Designing a minibinder for an RNA recognition motif

A phenylalanine sits on a loop of our target, offering its aromatic ring beside strands that carry lysines, tyrosines and an arginine. The target is an RNA recognition motif from Candidatus Kentron sp. SD, and its partner here is a helical minibinder of 65 residues. All structures and changes in binding come from computer predictions, with nothing measured at the bench.

Target sequence: MKKLRVTGFPPIVSKDEIIRVFGNYGTIKEVKKAFGAGIAYVYMTYDYQASKAVKELNGTKILLINFPSFKSSGGTFYFFLYTPSRTME

Starting binder: MKRMVFRAVRRMQKEVGKGTSDAEKRRNQNIVLARLRRLRRQNPGMSDETFQDGQDMIYEYYGEQ

This is the structural model for those sequences.
Amino acid sequence: MKKLRVTGFPPIVSKDEIIRVFGNYGTIKEVKKAFGAGIAYVYMTYDYQASKAVKELNGTKILLINFPSFKSSGGTFYFFLYTPSRTME
Amino acid sequence: MKRMVFRAVRRMQKEVGKGTSDAEKRRNQNIVLARLRRLRRQNPGMSDETFQDGQDMIYEYYGEQ
């Protein structure tokens, strides 16, 4: 299982829209979307699928028209994907 | 520093509680975020990376399921 920190999106982008985007790359165990911040944590079942999502989405220009929650007449944003540090015990 | 920050954040989460409604979770998230900022002021050697790790713990704990 691999955790991705996903940033760059406007906070109005829904959890379901994030799930739809990352589901194109594989199996999602869970998504935790922060309240009031454009940050989410995507947990993918298989590490190679998370790596594929990072390779293909990180820094990629995204059209807001493809996000139903955000019905503006244009605009873009970028997903920025990071692997957060693990806690050392 | 990193282990101290994680222990402190876990304590703050326990003291403040998670909440049950989205409104409660957001309110409690913001309380713990403010406490983390205070902790950084008290520990000026805390790196940006360690501070971000603390924020990640808070956002994950309170985030939408």
């Amino acid at each position: 299982m691999k955790k991705l920190r996903v940033t760059g999106f406007p906070p109005i982008v829904s959890k379901d829209e994030i799930i739809r985007v990352f589901g194109n790359y594989g199996t999602i165990k869970e998504v935790k979307k922060a309240f009031g911040a454009g940050i989410a944590y995507v947990y993918m079942t298989y590490d190679y699928q998370a790596s594929k999502a990072v390779k293909e989405l990180n820094g990629t220009k995204i059209l807001l028209i493809n996000f139903p929650s955000f019905k503006s007449s244009g605009g873009t944003f970028y997903f920025f994907l990071y692997t957060p540090s693990r806690t050392m015990e | 520093m990193k282990r101290m920050v994680f222990r402190a954040v876990r304590r703050m989460q326990k003291e403040v509680g998670k909440g049950t409604s989205d409104a409660e979770k957001r309110r409690n998230q913001n309380i713990v975020l403010a406490r983390l900022r205070r902790l950084r002021r008290q520990n000026p050697g805390m790196s940006d990376e360690t501070f971000q790790d603390g924020q990640d713990m808070i956002y994950e704990y309170y985030g939408e399921q």

That phenylalanine is the target's Phe35. At the start, Asp22, Lys25 and Arg26 of the binder's second helix lie against it, while Gln29 hydrogen-bonds to its backbone. The binder's third helix meets the target's strands through Gln52, Asp56, Tyr59 and Glu60, then runs into a short tail. Each design makes one or two replacements in the best binder so far, called the template, and is compared with it.

1. Problem: True or false: changing aspartate 56 to threonine and glutamate 64 to aspartate alters predicted binding very little. Solution: False; it deteriorates sharply. In the template, Asp56 forms a salt bridge with the target's Arg5 and a hydrogen bond with its Tyr41, while Glu64 in the tail pairs backbone to backbone with the target's Lys33. The new design cannot be placed reliably on the target, and either replacement or both could be responsible.

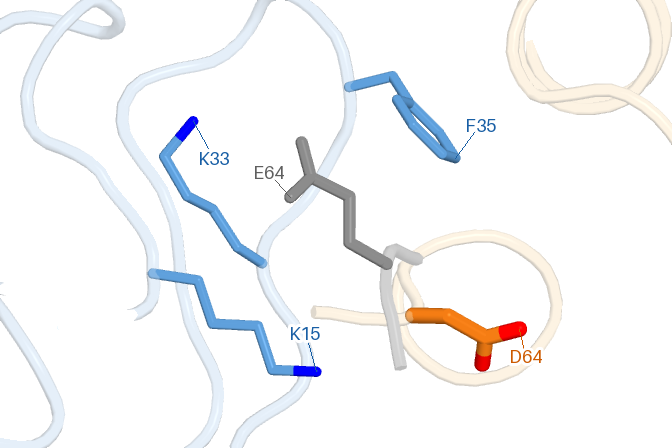
Glutamate 64 to aspartate, overlaid on the template's pose, with the old side chain gray, the new one orange, and the target's Lys15, Lys33 and Phe35 blue. Dashes in these pictures mark polar contacts in a single prediction; only those that persist from model to model count as bonds in the text.

2. Problem: Tighter or looser binding after changing aspartate 53 to glutamate? Solution: Neither, really, in the prediction. Asp53, on the third helix, only grazes the target's Arg5, and the longer glutamate finds no lasting partner. The binder's Glu60 also stops resting against the target's Lys3, at no apparent cost. The template stays.

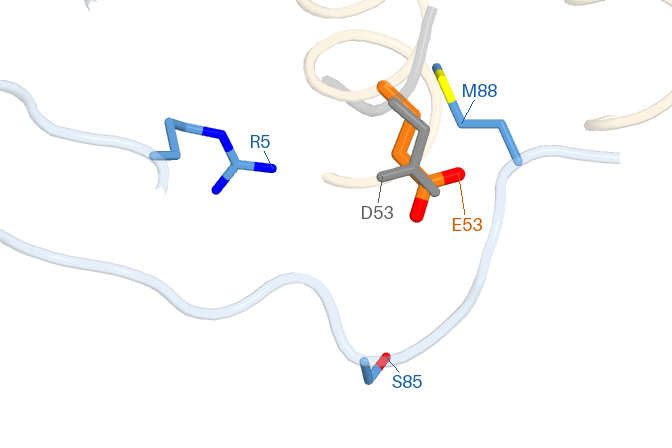
Aspartate 53 to glutamate, with the target's Arg5, Ser85 and Met88.

3. Problem: Consider aspartate 22 to serine together with arginine 26 to leucine. Does the pair raise, lower or preserve binding? Solution: It preserves predicted binding. Both second-helix positions touch the target's Phe35 before and after, which suggests that this contact does not depend on their charges. Neither replacement is kept.

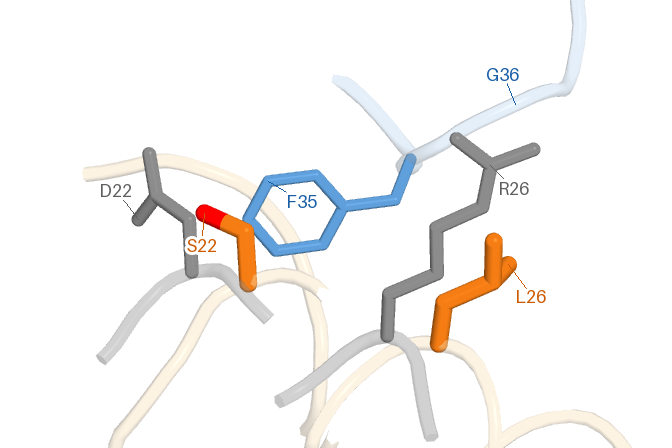
Arginine 26 to leucine and aspartate 22 to serine, with the target's Phe35 and Gly36.

4. Problem: True or false: changing arginine 26 to tryptophan makes little difference. Solution: False; predicted binding improves. Arginine touches only the target's Phe35, whereas tryptophan reaches the neighbouring Gly36 as well. A broad, flat ring plausibly suits this loop because it can cover both an aromatic side chain and the backbone that a glycine leaves exposed. This design becomes the template.

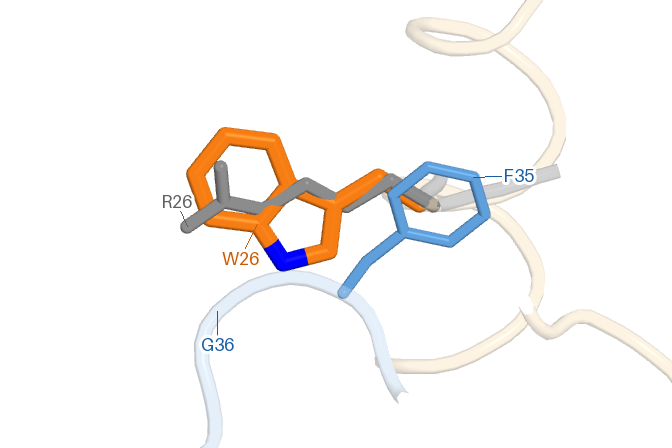
Arginine 26 to tryptophan, with the target's Phe35 and Gly36.

5. Problem: Is binding tighter or looser after changing lysine 25 to arginine and glutamine 55 to lysine? Solution: Tighter, the model predicts. Position 25 still leans on the target's Phe35, and position 55, on the third helix, still only brushes its Tyr41. Elsewhere, the binder's Glu64 now nestles against the target's Lys33. Arginine's flat end may fit the ring well, but the gain cannot be assigned to either replacement alone. Both enter the template.

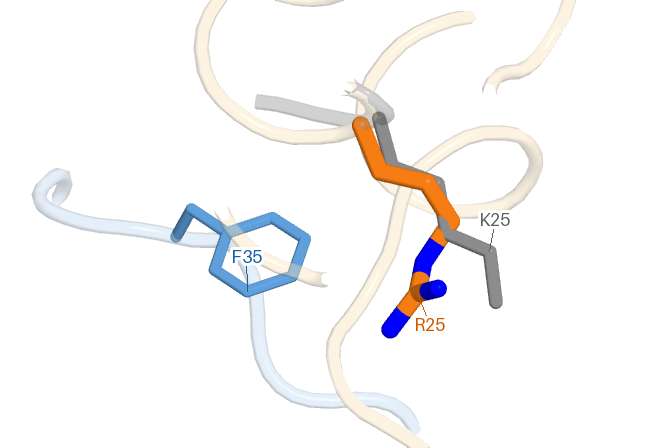
Lysine 25 to arginine, with the target's Phe35.

6. Problem: Consider arginine 25 to tryptophan. Does it raise, lower or preserve binding? Solution: It lowers predicted binding. Either side chain contacts the target's Phe35, and the design even adds contacts elsewhere, from the binder's Glu49, Glu60 and Glu64 to the target's Ser85, Lys3 and Lys15, respectively. The contacts do not explain the decline. What helps at position 26 fails to transfer next door, and Arg25 stays.

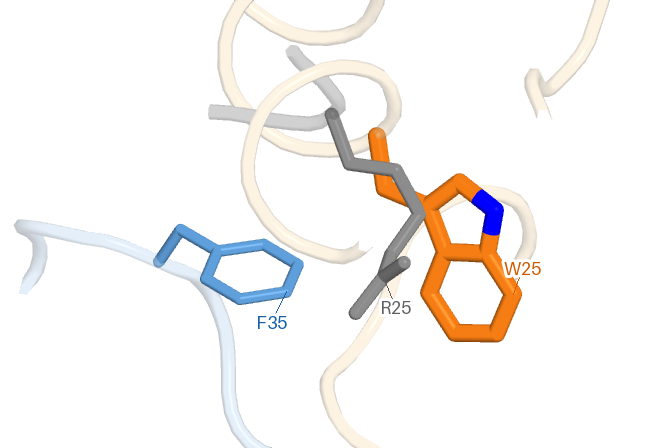
Arginine 25 to tryptophan, with the target's Phe35.

7. Problem: True or false: binding hardly moves on changing glutamate 60 to phenylalanine. Solution: False; predicted binding falls steeply. From the third helix, Glu60 makes a salt bridge to the target's Lys3, hydrogen-bonds to its Tyr43, and lies against its Lys32 and Tyr41. Phenylalanine can supply neither polar interaction, probably the reason no dependable arrangement of the two proteins emerges. The template keeps Glu60.

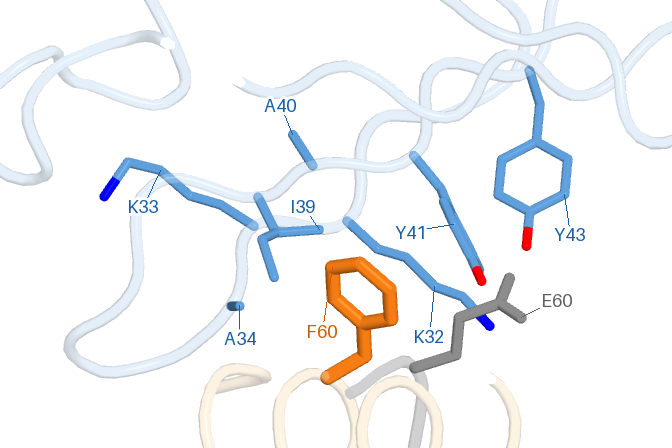
Glutamate 60 to phenylalanine, with target residues including Lys32, Tyr41 and Tyr43.

8. Problem: Tighter or looser after changing aspartate 56 to arginine? Solution: Far looser, by prediction. Aspartate pairs with the target's Arg5 and hydrogen-bonds to its Tyr41, whereas with arginine the binder's placement becomes uncertain. A long, positive side chain facing the target's own arginine would likely turn attraction into repulsion. Asp56 remains.

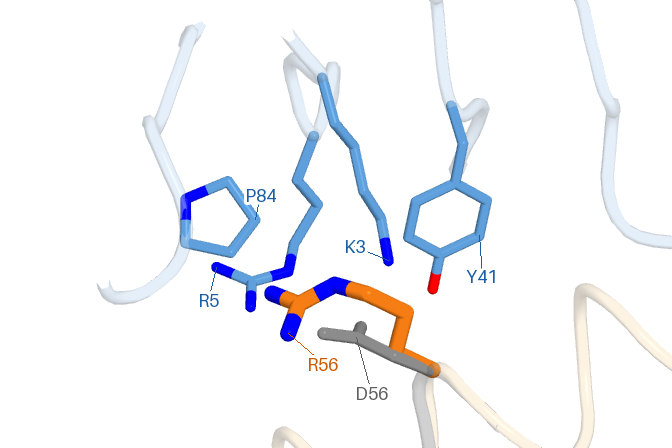
Aspartate 56 to arginine, overlaid on the template's pose, with the target's Lys3, Arg5, Tyr41 and Pro84.

9. Problem: Take glycine 63 to alanine. Does binding rise, fall or hold? Solution: Predicted binding rises. Gly63, in the tail, only skims the target's Lys33 and Phe35, while alanine settles against its Lys32. A lysine has a hydrocarbon stem beneath its charged tip, which may give the added methyl group a comfortable surface. Alanine may also make the tail less floppy. This design is the new template.

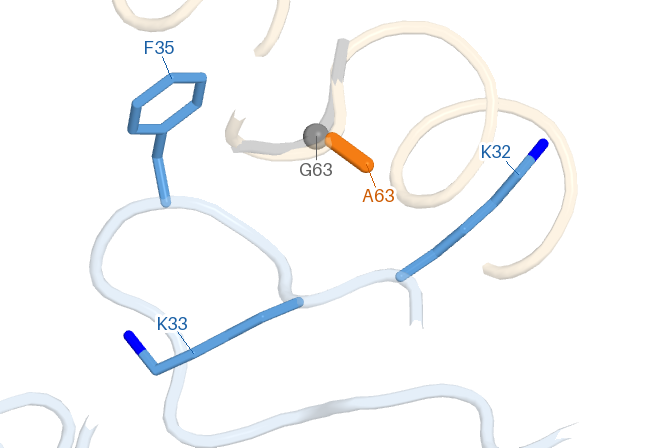
Glycine 63 to alanine, with the target's Lys32, Lys33 and Phe35.

10. Problem: True or false: changing glutamate 64 to serine leaves binding much as it is. Solution: False; modelled binding is far weaker. The template's Glu64 holds the target's Lys33 through a backbone hydrogen bond, close packing and a salt bridge, and also touches its Phe35. Serine retains only the Phe35 contact. Even the backbone bond disappears, suggesting that the side chain helps position the tail. Glu64 stays.

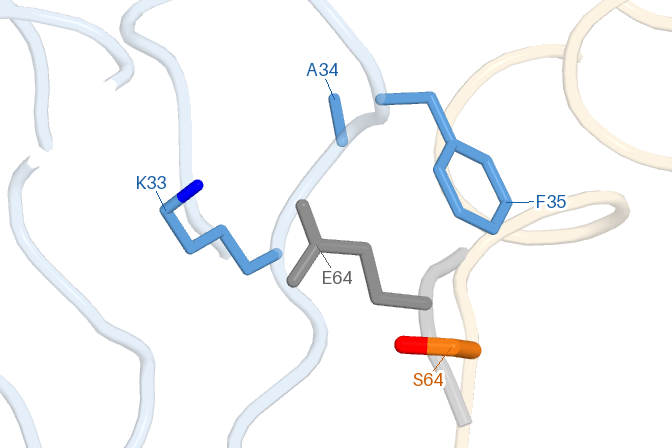
Glutamate 64 to serine, with the target's Lys33, Ala34 and Phe35.

11. Problem: Does changing phenylalanine 6 to leucine tighten or loosen binding? Solution: Neither, as far as the prediction shows. Phe6, on the binder's first helix, makes only glancing contact with the target's Thr87, and leucine has no consistent contact. There seems to be little here to lose, and the template is unchanged.

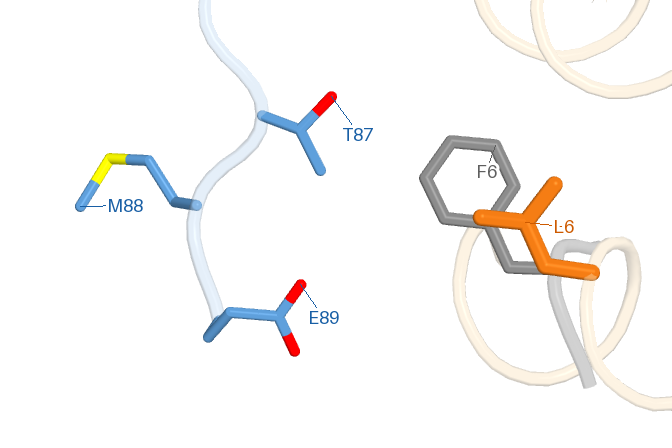
Phenylalanine 6 to leucine, with the target's Thr87, Met88 and Glu89.

12. Problem: Consider glutamine 29 to isoleucine plus aspartate 56 to phenylalanine. Is binding raised, lowered or preserved? Solution: It is predicted to be greatly lowered. Gln29 hydrogen-bonds to the backbone of the target's Phe35, and Asp56 engages its Arg5 and Tyr41. The hydrophobic replacements cannot reproduce those bonds, and the model finds no convincing fit. Their separate effects are unknown, and both are dropped.

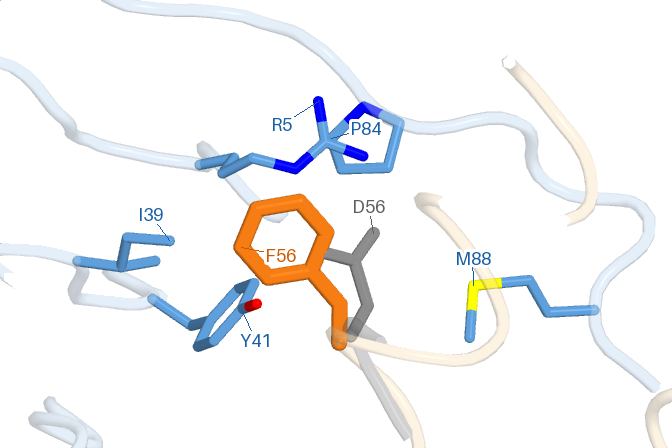
Aspartate 56 to phenylalanine, overlaid on the template's pose, with target residues including Arg5, Ile39 and Tyr41.

13. Problem: True or false: changing tyrosine 62 to isoleucine has little effect. Solution: False; computed binding deteriorates badly. Tyr62, at the end of the third helix, scarcely reaches the target's Phe35, while isoleucine makes fuller contact with it, so the contacts leave this loss unexplained. Tyrosine might support the binder's own shape near the tail, but that is a guess. The template keeps it.

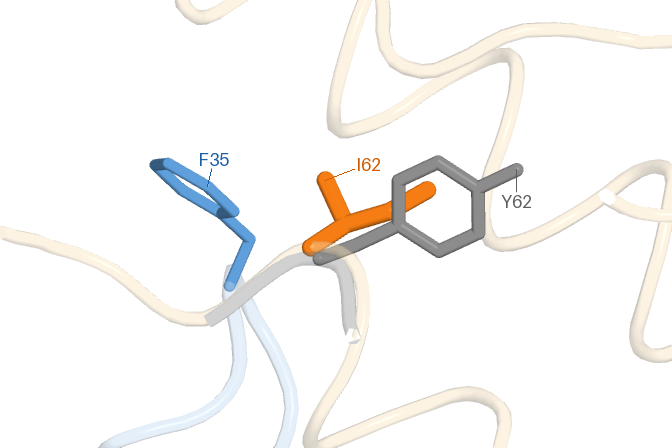
Tyrosine 62 to isoleucine, with the target's Phe35.

14. Problem: Tighter or looser binding after changing glutamine 29 to tyrosine? Solution: Much looser, according to the model. Glutamine's slender, amide-tipped side chain bonds to the backbone of the target's Phe35, but the tyrosine design has no well-defined position on the target. Although tyrosine can hydrogen-bond too, its bulky ring probably cannot put the hydroxyl in the same spot. Gln29 remains.

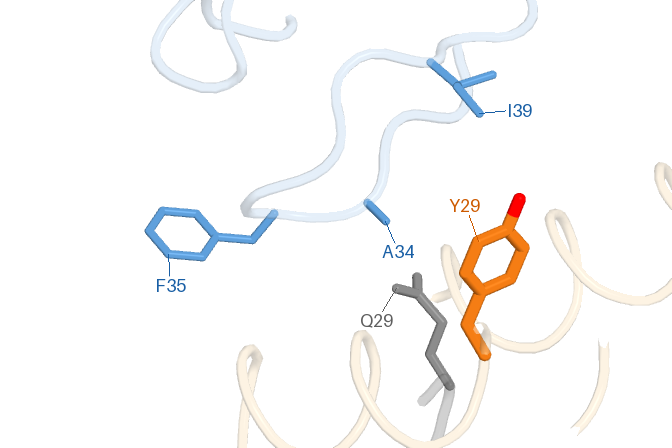
Glutamine 29 to tyrosine, with the target's Ala34, Phe35 and Ile39.

15. Problem: Consider glutamate 64 to asparagine. Does it raise, lower or preserve binding? Solution: It lowers predicted binding by a wide margin. Like serine, asparagine still touches the target's Phe35 but gives up every link to its Lys33. A shorter, neutral side chain appears insufficient here even when it is polar, and the replacement is discarded.

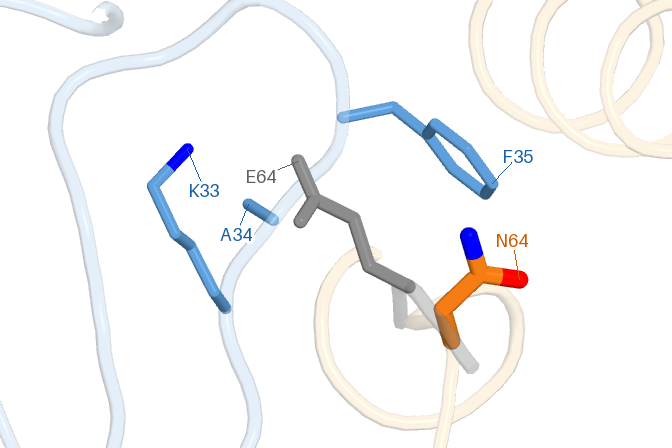
Glutamate 64 to asparagine, with the target's Lys33, Ala34 and Phe35.

16. Problem: True or false: changing arginine 25 to glutamine affects binding very little. Solution: True, in the prediction. Glutamine rests on the target's Phe35 as arginine does, so a positive charge seems unnecessary. Given the decline with tryptophan, a slim, flexible side chain may matter more. With nothing gained, Arg25 stays.

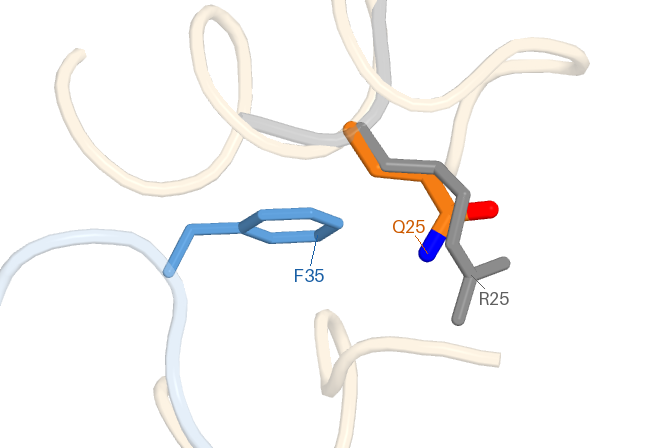
Arginine 25 to glutamine, with the target's Phe35.

17. Problem: Is binding tighter or looser on changing glutamate 64 to phenylalanine? Solution: Predicted binding is looser, though the drop is smaller than with serine or asparagine. Phenylalanine keeps the backbone bond to the target's Lys33, still lies against its Lys33 and Phe35, and adds its Ala34, but the salt bridge is gone. Bulk may hold the tail in place without making up for the missing charge. The template keeps Glu64.

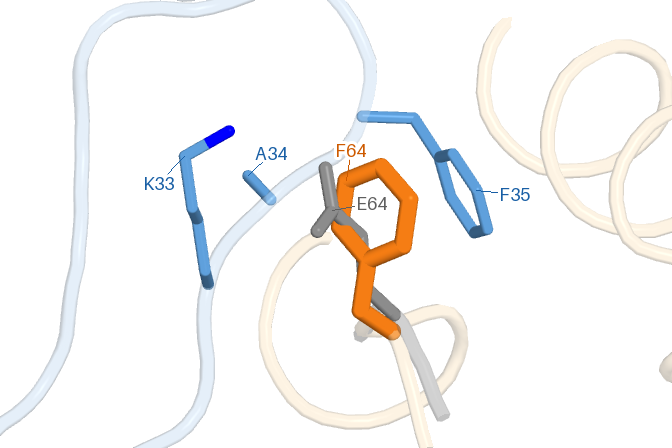
Glutamate 64 to phenylalanine, with the target's Lys33, Ala34 and Phe35.

18. Problem: Take phenylalanine 6 to tyrosine. Does binding rise, fall or hold? Solution: It is expected to hold. The faint contact with the target's Thr87 fades, and the added hydroxyl finds no stable partner on the target. As with leucine, this position appears peripheral, and the replacement is not kept.

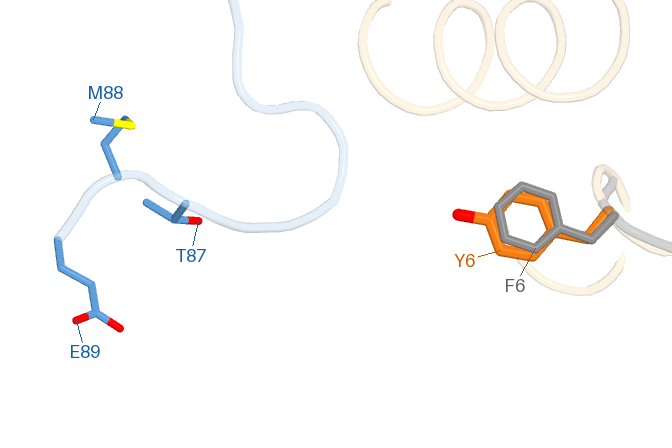
Phenylalanine 6 to tyrosine, with the target's Thr87, Met88 and Glu89.

The best overall is design 9, which carries lysine 25 to arginine, arginine 26 to tryptophan, glutamine 55 to lysine and glycine 63 to alanine. It is predicted to bind far better than the starting binder, and its interface is modelled with confidence.

Final binder: MKRMVFRAVRRMQKEVGKGTSDAERWRNQNIVLARLRRLRRQNPGMSDETFQDGKDMIYEYYAEQ

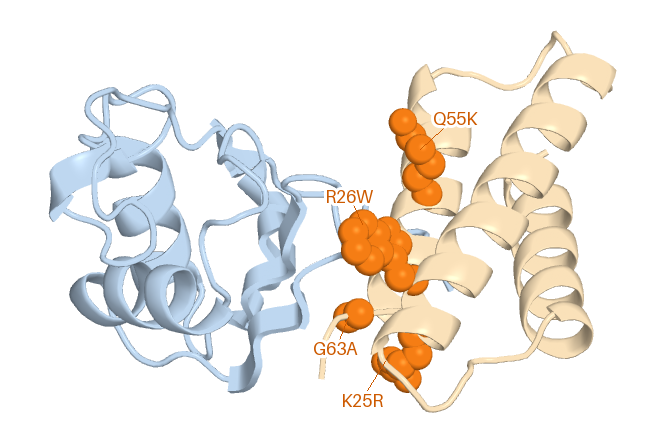
The whole final complex, with the target pale blue, the binder pale orange, and side chains that differ from the start as orange spheres.

What does this target want from a binder? Along its strands, the predictions favor well-placed acidic side chains: Asp56 for the target's Arg5 and Tyr41, Glu60 for its Lys3 and Tyr43, and Glu64 for its Lys33. They also favor alanine over glycine at binder position 63, against the target's Lys32. The binder's Gln52 touches the target's Arg5, and Tyr59 covers the target's Ala34, Ala37, Ile39 and Tyr41, although neither position is tested by replacement.

Around the target's Phe35, the predictions favor a broad tryptophan ring at binder position 26, a flexible arginine or glutamine at 25, and glutamine at 29 to reach the loop's backbone. Binder positions 6, 22 and 53 appear tolerant of the replacements tried.

The predictions argue against reversing the charge at binder position 56, trading the acids at 60 or 64 for neutral side chains, and putting large rings at 25 or 29. They also favor leaving the binder's Tyr62 alone, since a residue that hardly meets the target can still be costly to replace.